Scientist: The target is the UPF0102 protein GXZ75_09325 from Clostridia, possibly one domain of it: MTFTRLATGKKGEDEAVKELLRRGYHIITRNYRCRFGEIDIIGEKNHQLVFIEVKTRTTLAFGLPQENVNYRKQTKIRRVAQMYLVETRQFHRDISFCVVAVQLNREGKIINIEVIEEAF

The starting design is a 72-residue minibinder: QKLSKKEFKKLGKKFIKDAKKALARGDIDALADIYKEFLDMIDDEDPDDAVYYLLDFQQKFLKKLYKKFKKQ

Backbone model:
């Protein structure tokens, strides 16, 4: 069974939310969007706002087990996150950036989930 | 299009100056508008290290400034 890119991304994001909840995160919103771009998940843990990027892969992507978020993407995420702080008047908040890497097999079953706190 | 290093330093200094003024009069809406204007000027399509660290520095500095001002 092969997932489309959109279906694979949604499945990965749903699984990321389940794992974040298990780890004690509160989910504030998903798919936050502003004119600068979007953030997959905004959550909260230990009084800290956490901006979360979800990366989803199938096992067919051999040899690429680790994907760093490059400067271009990091800069976009920071810009969008700061717009969220401005729009919500949360100028006082401590923030961090998290990457959740979700690996699925062809059947859509989770092989691995890695939560990388303070990823950048 | 892409701002020079001198233009980024000037942008950063202007942002801090305007933010301090807005905070001094308690004008949170003005502070938000100033911050939005700063964010609009950032080029994130082909950023260098200076752009990346400016965003991080300005957010952290503004947080400290805001907390200090609210304690008065």
């Amino acid at each position: 069974m092969t997932f489309t890119r959109l279906a694979t991304g949604k499945k990965g994001e749903d699984e990321a939310v389940k794992e974040l909840l298990r780890r004690g995160y509160h989910i504030i919103t998903r798919n936050y969007r502003c004119r600068f771009g979007e953030i997959d998940i905004i959550g909260e843990k230990n009084h800290q706002l956490v901006f979360i990027e979800v990366k989803t892969r199938t096992t067919l992507a051999f040899g690429l087990p680790q994907e760093n978020v490059n400067y271009r993407k990091q800069t976009k995420i920071r810009r969008v996150a700061q717009m969220y702080l401005v729009e919500t008047r949360q100028f006082h908040r401590d923030i961090s950036f998290c990457v959740v890497a979700v690996q699925l097999n062809r059947e859509g079953k989770i092989i691995n989930i890695e939560v990388i706190e303070e990823a950048f | 299009q892409k701002l020079s290093k001198k233009e980024f330093k000037k942008l950063g200094k202007k942002f801090i100056k305007d933010a301090k003024k807005a905070l001094a009069r308690g004008d949170i809406d003005a502070l938000a508008d100033i911050y939005k204007e700063f964010l609009d000027m950032i080029d994130d399509e082909d950023p260098d290290d200076a752009v990346y660290y400016l965003l991080d520095f300005q957010q952290k500095f503004l947080k400290k400034l805001y907390k200090k001002f609210k304690k008065q």

How does it sit?

Colleague: The structures and binding outcomes here are all computational estimates, and none has been measured. The binder's second and third helices and their connecting loop lie along a target helix spanning Tyr71 to Glu87 and its neighboring loops. Binder Tyr35 and Leu39 meet target Gln82 and the hydrophobic surface around it, while binder Asp29, Asp40, Asp44, Glu45 and Asp56 pair with positively charged target side chains.

Scientist: The first round swaps binder Leu39 to Asp, Asp49 to Met and Tyr66 to Met. What happens?

Colleague: Predicted binding is much weaker, with no reliable bound arrangement. Leu39 originally nestles against target Phe36, Gln82 and Met83. Burying a carboxylate there is probably costly, though the other swaps may contribute.

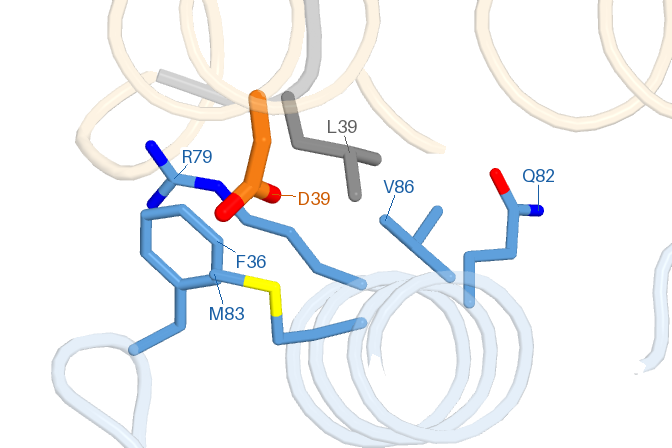
Binder Leu39 to Asp, overlaid on the earlier pose near target Phe36, Gln82 and Met83, with the old side chain gray, the new one orange and target residues blue. Throughout, dashed lines are the polar contacts of just the one model drawn; the description keeps to bonds found in a majority of the models.

Scientist: What about Tyr35 to Arg, Asp44 to Gly and Tyr52 to Ile?

Colleague: They are expected to reduce affinity sharply, and the binder's placement becomes uncertain. Gly cannot make Asp44's salt bridges to target Lys76 and Arg79, and Ile cannot make Tyr52's hydrogen bonds to target Gln74 and Arg78. Arg35 also adds positive charge facing an already basic surface.

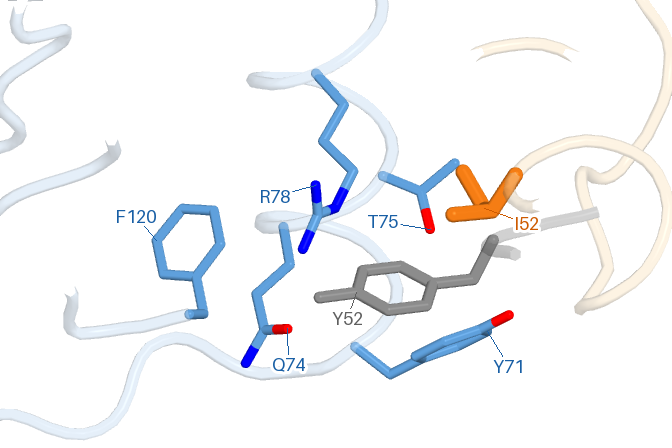
Binder Tyr52 to Ile, with target Tyr71, Gln74, Thr75 and Arg78.

Scientist: Next come Leu31 to Trp, Asp44 to Gln and Tyr52 to Ser.

Colleague: Predicted binding is far weaker, without a dependable pose. Trp may crowd target Phe91, which Leu31 touches, Gln removes the loop residue's charge, and Ser may be too short to reach Tyr52's partners.

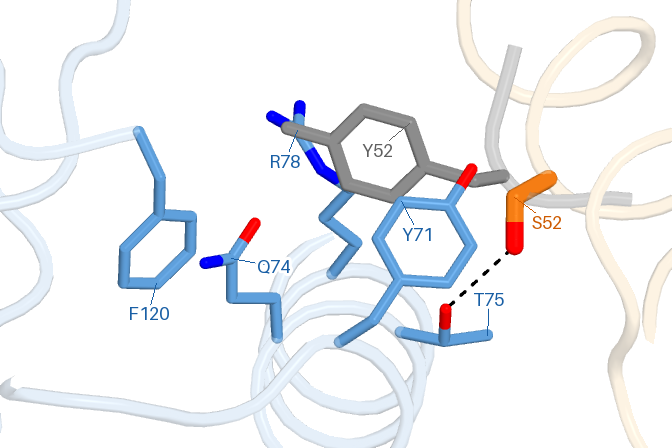
Binder Tyr52 to Ser, beside target Tyr71, Gln74, Thr75 and Arg78.

Scientist: And Ala32 to Lys with Tyr35 to His, both in the second helix?

Colleague: Expected affinity falls steeply. His35 preserves the tyrosine's hydrogen bond to target Gln82 and its contacts with Val86 and Phe91. Lys32, however, puts a positive charge near target Arg89, so repulsion is a plausible cause. Binder Asp44 also loses its salt bridge to target Lys76.

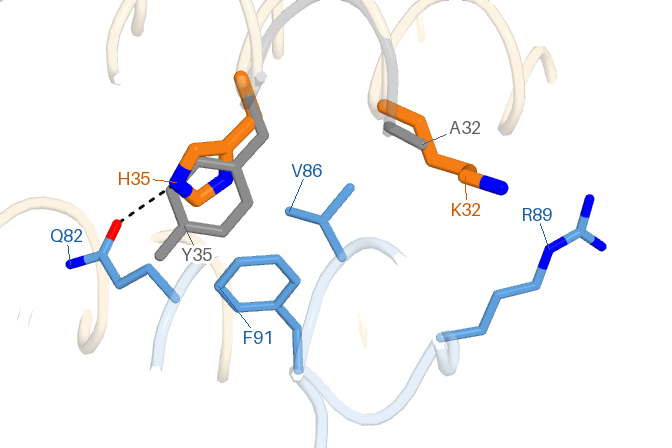
Binder Tyr35 to His and Ala32 to Lys, with target Gln82, Val86, Arg89 and Phe91.

Scientist: How do Asp49 to Leu, Gln59 to Met and Tyr66 to His fare?

Colleague: Predicted binding is much weaker, and no clear docking emerges. Originally Asp49 touches target Tyr71, Gln59 lies against target Gln82 and Ile95, and Tyr66 covers target Phe91 and His92. Two polar side chains turn greasy and a ring shrinks, but their effects can't be separated.

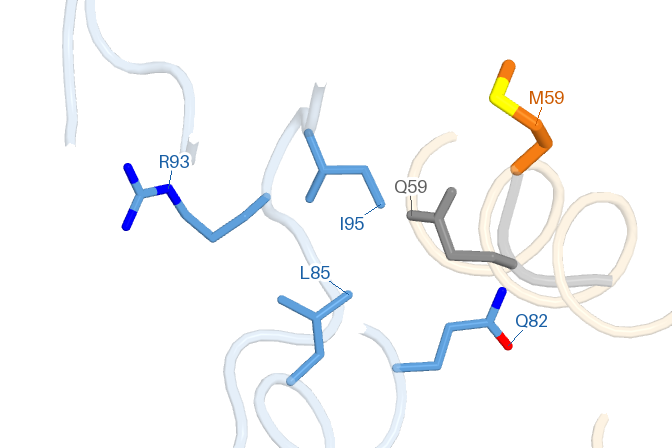
Binder Gln59 to Met, overlaid on the earlier pose near target Gln82, Arg93 and Ile95.

Scientist: Suppose the swaps are Lys36 to Tyr, Lys63 to Tyr and Tyr66 to Phe.

Colleague: That is expected to reduce affinity greatly, leaving the pose unresolved. Lys63 gives up its salt bridge to target Asp94. A rigid ring may also fit poorly where flexible Lys36 rests against target Met83 and Val86.

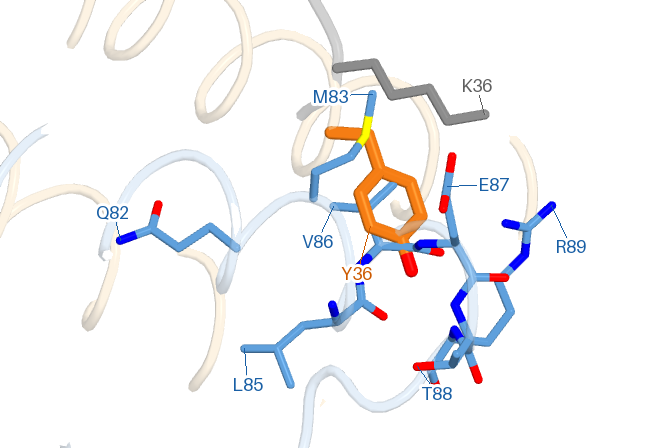
Binder Lys36 to Tyr, overlaid on the earlier pose near target Met83, Val86 and Arg89.

Scientist: What do Asp40 to Glu and Asp49 to Glu do?

Colleague: They weaken predicted binding. Glu40 keeps the salt bridge to target Arg35, and Glu49 still touches target Tyr71. But position 40 loses a backbone hydrogen bond with target Arg79, and binder Asp44 separates from target Thr75 and Lys76. The longer side chains may shift the loop.

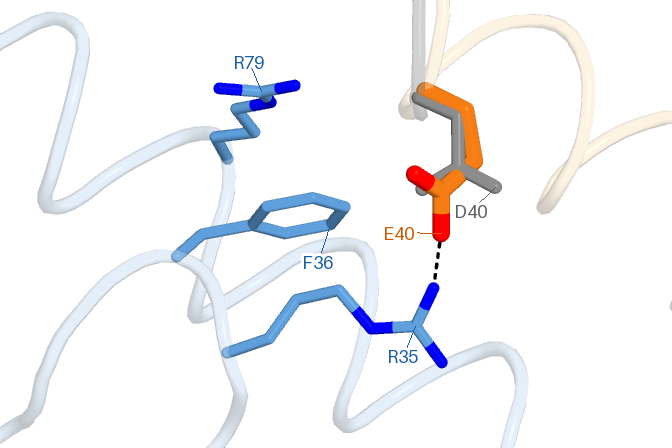
Binder Asp40 to Glu, with target Arg35, Phe36 and Arg79.

Scientist: Then Asp49 to Thr with Lys63 to Phe?

Colleague: Predicted binding is far weaker, with no trustworthy placement. Phe cannot pair with target Asp94 as Lys63 does, and Thr removes an acid near the basic target helix. Either loss could matter.

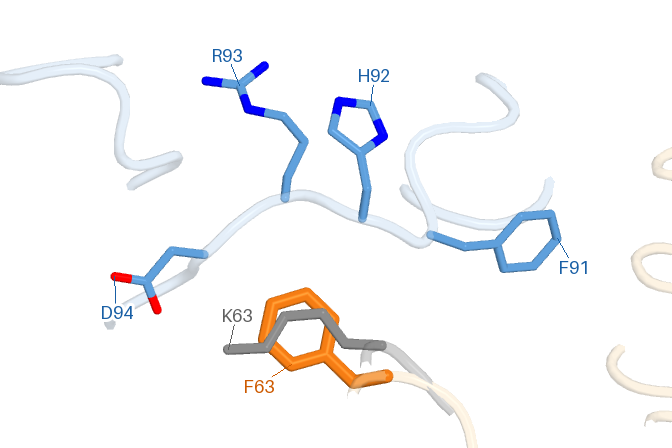
Binder Lys63 to Phe, beside target Phe91, His92, Arg93 and Asp94.

Scientist: How about Tyr35 to Glu and Gln59 to Val?

Colleague: The pair is expected to reduce affinity heavily, and the pose is uncertain. Both original residues touch target Gln82. Glu puts a charge where a ring met target Val86 and Phe91, while Val is shorter than Gln and less comfortable in a helix.

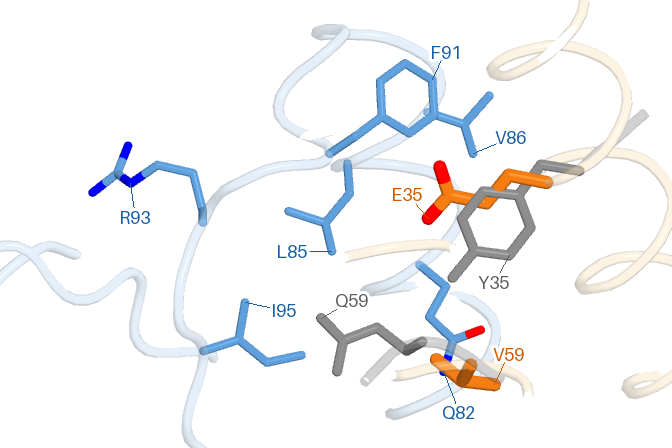
Binder Gln59 to Val and Tyr35 to Glu, overlaid on the earlier pose near target Gln82, Val86, Phe91 and Ile95.

Scientist: This round has Leu39 to Phe and Asp44 to Gln.

Colleague: Predicted binding drops a long way. Phe39 keeps leucine's neighbors, target Phe36, Gln82 and Met83, but loses the backbone hydrogen bond with Arg79. Binder Tyr35 lets go of target Gln82, suggesting that the larger ring wedges the surfaces apart. Gln44 makes no lasting contact in place of the salt bridges.

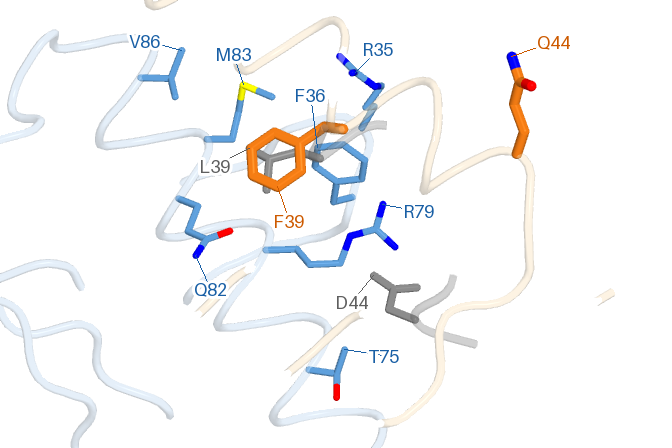
Binder Leu39 to Phe and Asp44 to Gln, with target Phe36, Thr75, Arg79, Gln82 and Met83.

Scientist: What follows from Asp44 to Tyr, Leu55 to Gln and Leu62 to Val?

Colleague: Weaker predicted binding. Gln55 gains a hydrogen bond to target Arg78 and touches Ile95 and Phe97, but loses the backbone bond with Gln82. Val62 still reaches target Phe91. Tyr44 retains only target Thr75, so the lost salt bridges may outweigh the gains.

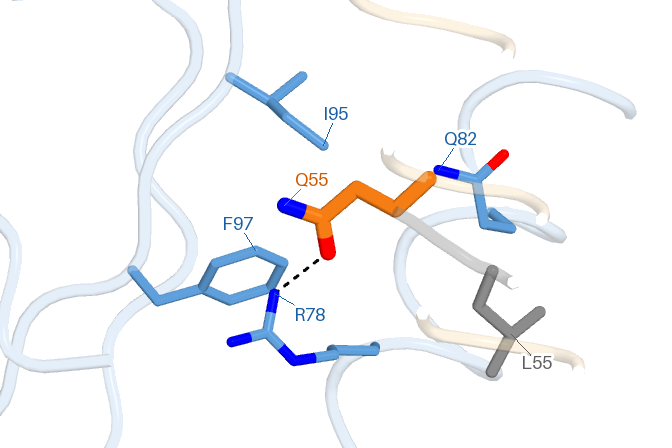
Binder Leu55 to Gln, with the old binder overlaid on the new pose near target Arg78, Gln82, Ile95 and Phe97.

Scientist: And Asp29 to Asn, Leu31 to Asn and Leu39 to Ile?

Colleague: These are expected to reduce affinity severely, with no convincing complex. Asn29 lacks the charge that pairs with target Arg89, and Asn31 offers target Phe91 a polar neighbor. Ile39 stays hydrophobic, but its branching near the backbone may spoil the fit.

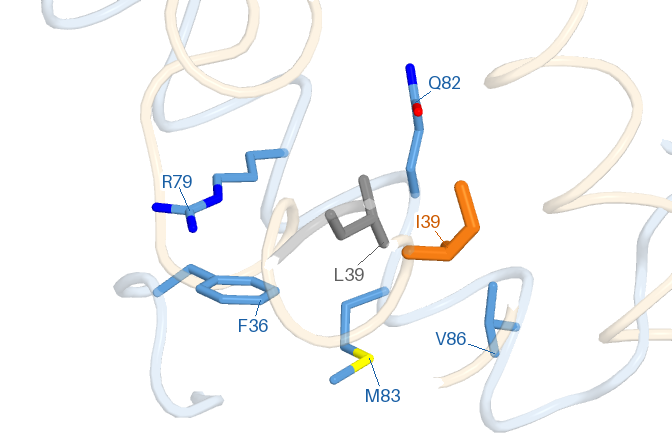
Binder Leu39 to Ile, overlaid on the earlier pose near target Phe36, Arg79, Gln82 and Met83.

Scientist: In the third helix, what about Leu55 to Trp and Asp56 to Glu?

Colleague: Predicted binding is much weaker. Trp55 reaches target Ile95 and Phe97, but Glu56 loses aspartate's salt bridge to target Arg78. Hydrogen bonds from binder Tyr35 to target Gln82 and from position 55's backbone to the same residue also disappear. The bulky ring may displace the binder.

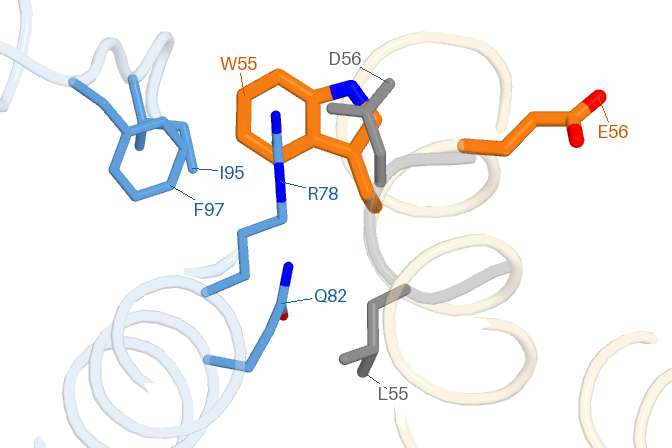
Binder Leu55 to Trp and Asp56 to Glu, with the old binder overlaid on the new pose near target Arg78, Gln82, Ile95 and Phe97.

Scientist: Now Pro47 to Tyr and Lys67 to Leu?

Colleague: Expected affinity is far lower. Pro47 sits against target Arg72 and Thr75, and Lys67 against target His92, but neither replacement holds a contact. Binder Asp44 also slips from target Thr75 and Lys76, perhaps because proline's rigidity helps shape the loop.

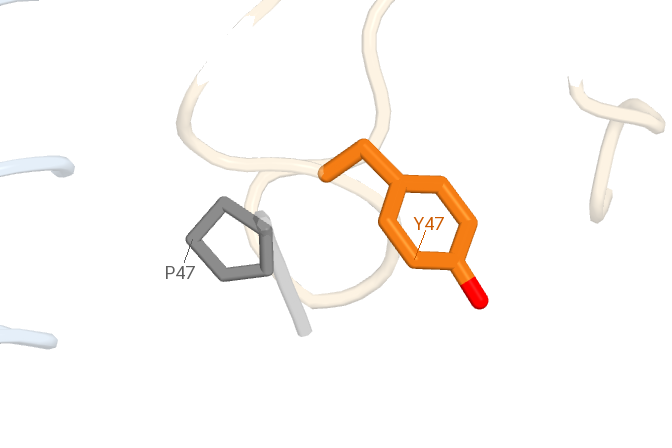
Binder Pro47 to Tyr, with the old binder overlaid on the new pose and no target residue near enough to draw.

Scientist: What comes of Tyr35 to His, Asp49 to Glu and Tyr52 to Asn?

Colleague: Predicted binding is stronger, and all three carry forward in the best design so far. Asn52 trades tyrosine's hydrogen bonds to target Gln74 and Arg78 for bonds to Thr75 and the backbone at Tyr71 and Thr75. Its compact amide may let the helices sit closer, with bonding that Ile and Ser cannot match. His35 keeps the bond to target Gln82, and Glu49 stays against target Tyr71. Both appeared in earlier losing rounds, which points toward Asn52 without isolating it.

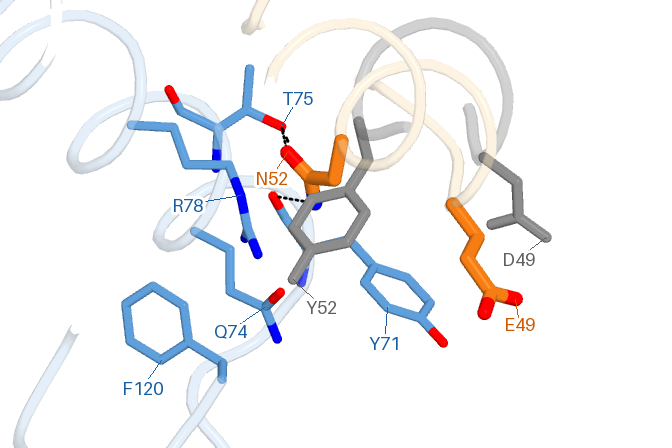
Binder Tyr52 to Asn and Asp49 to Glu, with target Tyr71, Gln74, Thr75 and Arg78.

Scientist: On that design, what do Val51 to His and Gln58 to Val do?

Colleague: They are expected to enhance affinity, and both join the best design so far. Their own contacts hardly explain it: His51 only grazes target Thr75, as Val did, and Val58 brushes target Gln82, where Gln had no stable contact. The effect may be indirect. Binder Asp43 gains a salt bridge to target Arg79 as Asp44 withdraws, and Asn52 adds a hydrogen bond to target Gln74.

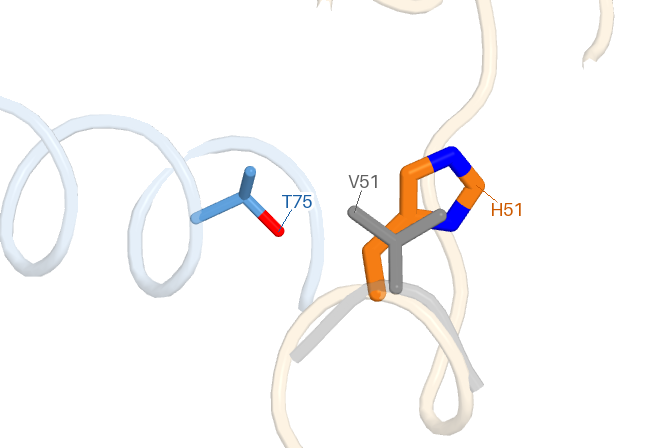
Binder Val51 to His, beside target Thr75.

Scientist: And Asp40 to Glu with Asp46 to Asn?

Colleague: Predicted binding is essentially unchanged, so neither is kept. Glu40 preserves the contacts with target Arg35 and Phe36. Asn46 forms a hydrogen bond to target Arg72, which Asp only skimmed, but giving up a negative charge may offset that.

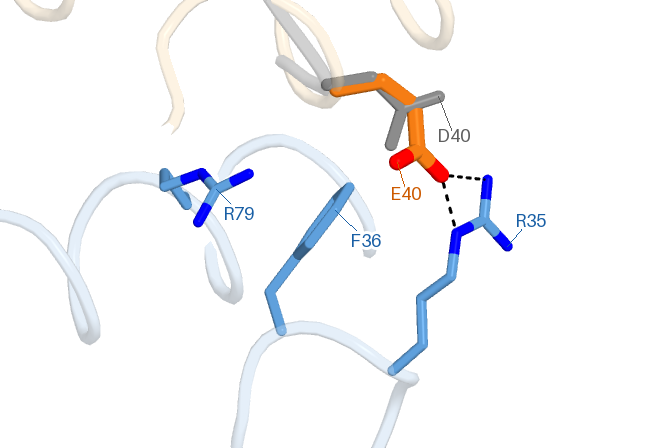
Binder Asp40 to Glu, near target Arg35, Phe36 and Arg79.

Scientist: How do Leu31 to Ile, His35 to Phe and Leu62 to Glu turn out?

Colleague: Predicted binding is far weaker, and the docking becomes unreliable. Phe cannot hydrogen bond to target Gln82 as His and Tyr do. Ile31 reshapes the contact with target Phe91, and Glu62 puts a charge near that same ring.

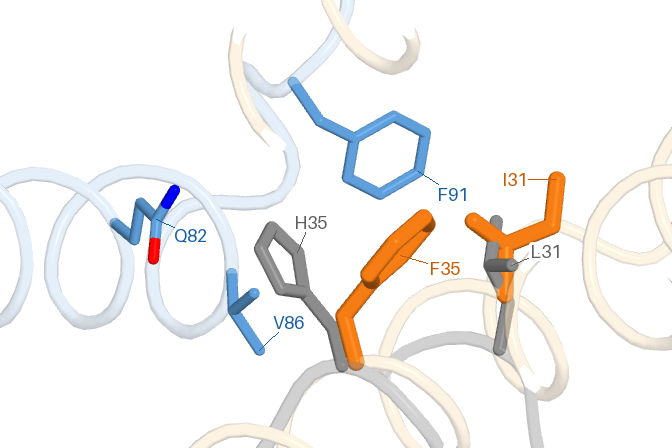
Binder His35 to Phe and Leu31 to Ile, with target Gln82, Val86 and Phe91.

Scientist: What about Asp40 to Phe, Asn52 to Gln and Lys63 to Gln?

Colleague: They are expected to reduce affinity. Phe40 still touches target Arg35 and Phe36 but loses the salt bridge. Gln52 bonds to target Gln74 and Arg78, as tyrosine did, and gives up Thr75. Gln63 exchanges the salt bridge to target Asp94 for hydrogen bonds to that residue and the nearby backbone, apparently too little to compensate.

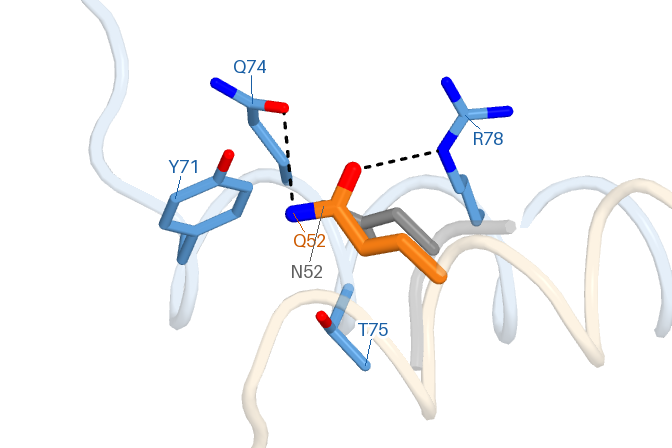
Binder Asn52 to Gln, with target Tyr71, Gln74, Thr75 and Arg78.

Scientist: Which design comes out best overall?

Colleague: The one carrying Tyr35 to His, Asp49 to Glu, Val51 to His, Tyr52 to Asn and Gln58 to Val. Its predicted binding is much stronger than the start's, and its interface is modelled with confidence: QKLSKKEFKKLGKKFIKDAKKALARGDIDALADIHKEFLDMIDDEDPDEAHNYLLDFVQKFLKKLYKKFKKQ

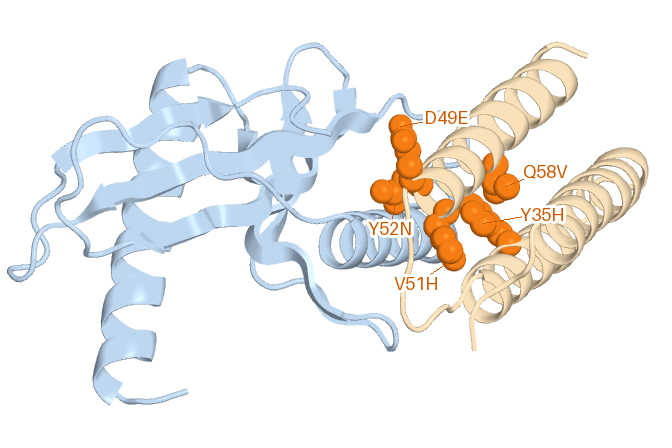
The whole final complex, with the target pale blue, the binder pale orange and side chains that differ from the start as orange spheres.

Scientist: So what does this target want from a binder?

Colleague: The predictions favor a close fit along the target helix, though the grouped swaps leave individual roles uncertain. At the center, they favor binder Leu39 against target Phe36 and Met83, with Leu55 lying along target Thr75, Arg78 and Arg79. Binder position 35 suits a ring that can hydrogen bond to target Gln82, and position 52 a short amide that reaches target Gln74 and Thr75.

Around these, they favor acids at binder positions 29, 40, 43 and 56, facing target Arg89, Arg35, Arg79 and Arg78, and Lys63 opposite target Asp94. Binder Pro47 in the loop, Gln59 beside target Ile95, and Leu31 and Tyr66 around target Phe91 complete the fit. The predictions argue against bulky rings at binder positions 39 and 55, charge in the hydrophobic patches, added positive charge near target Arg89, and trading salt bridges for neutral contacts.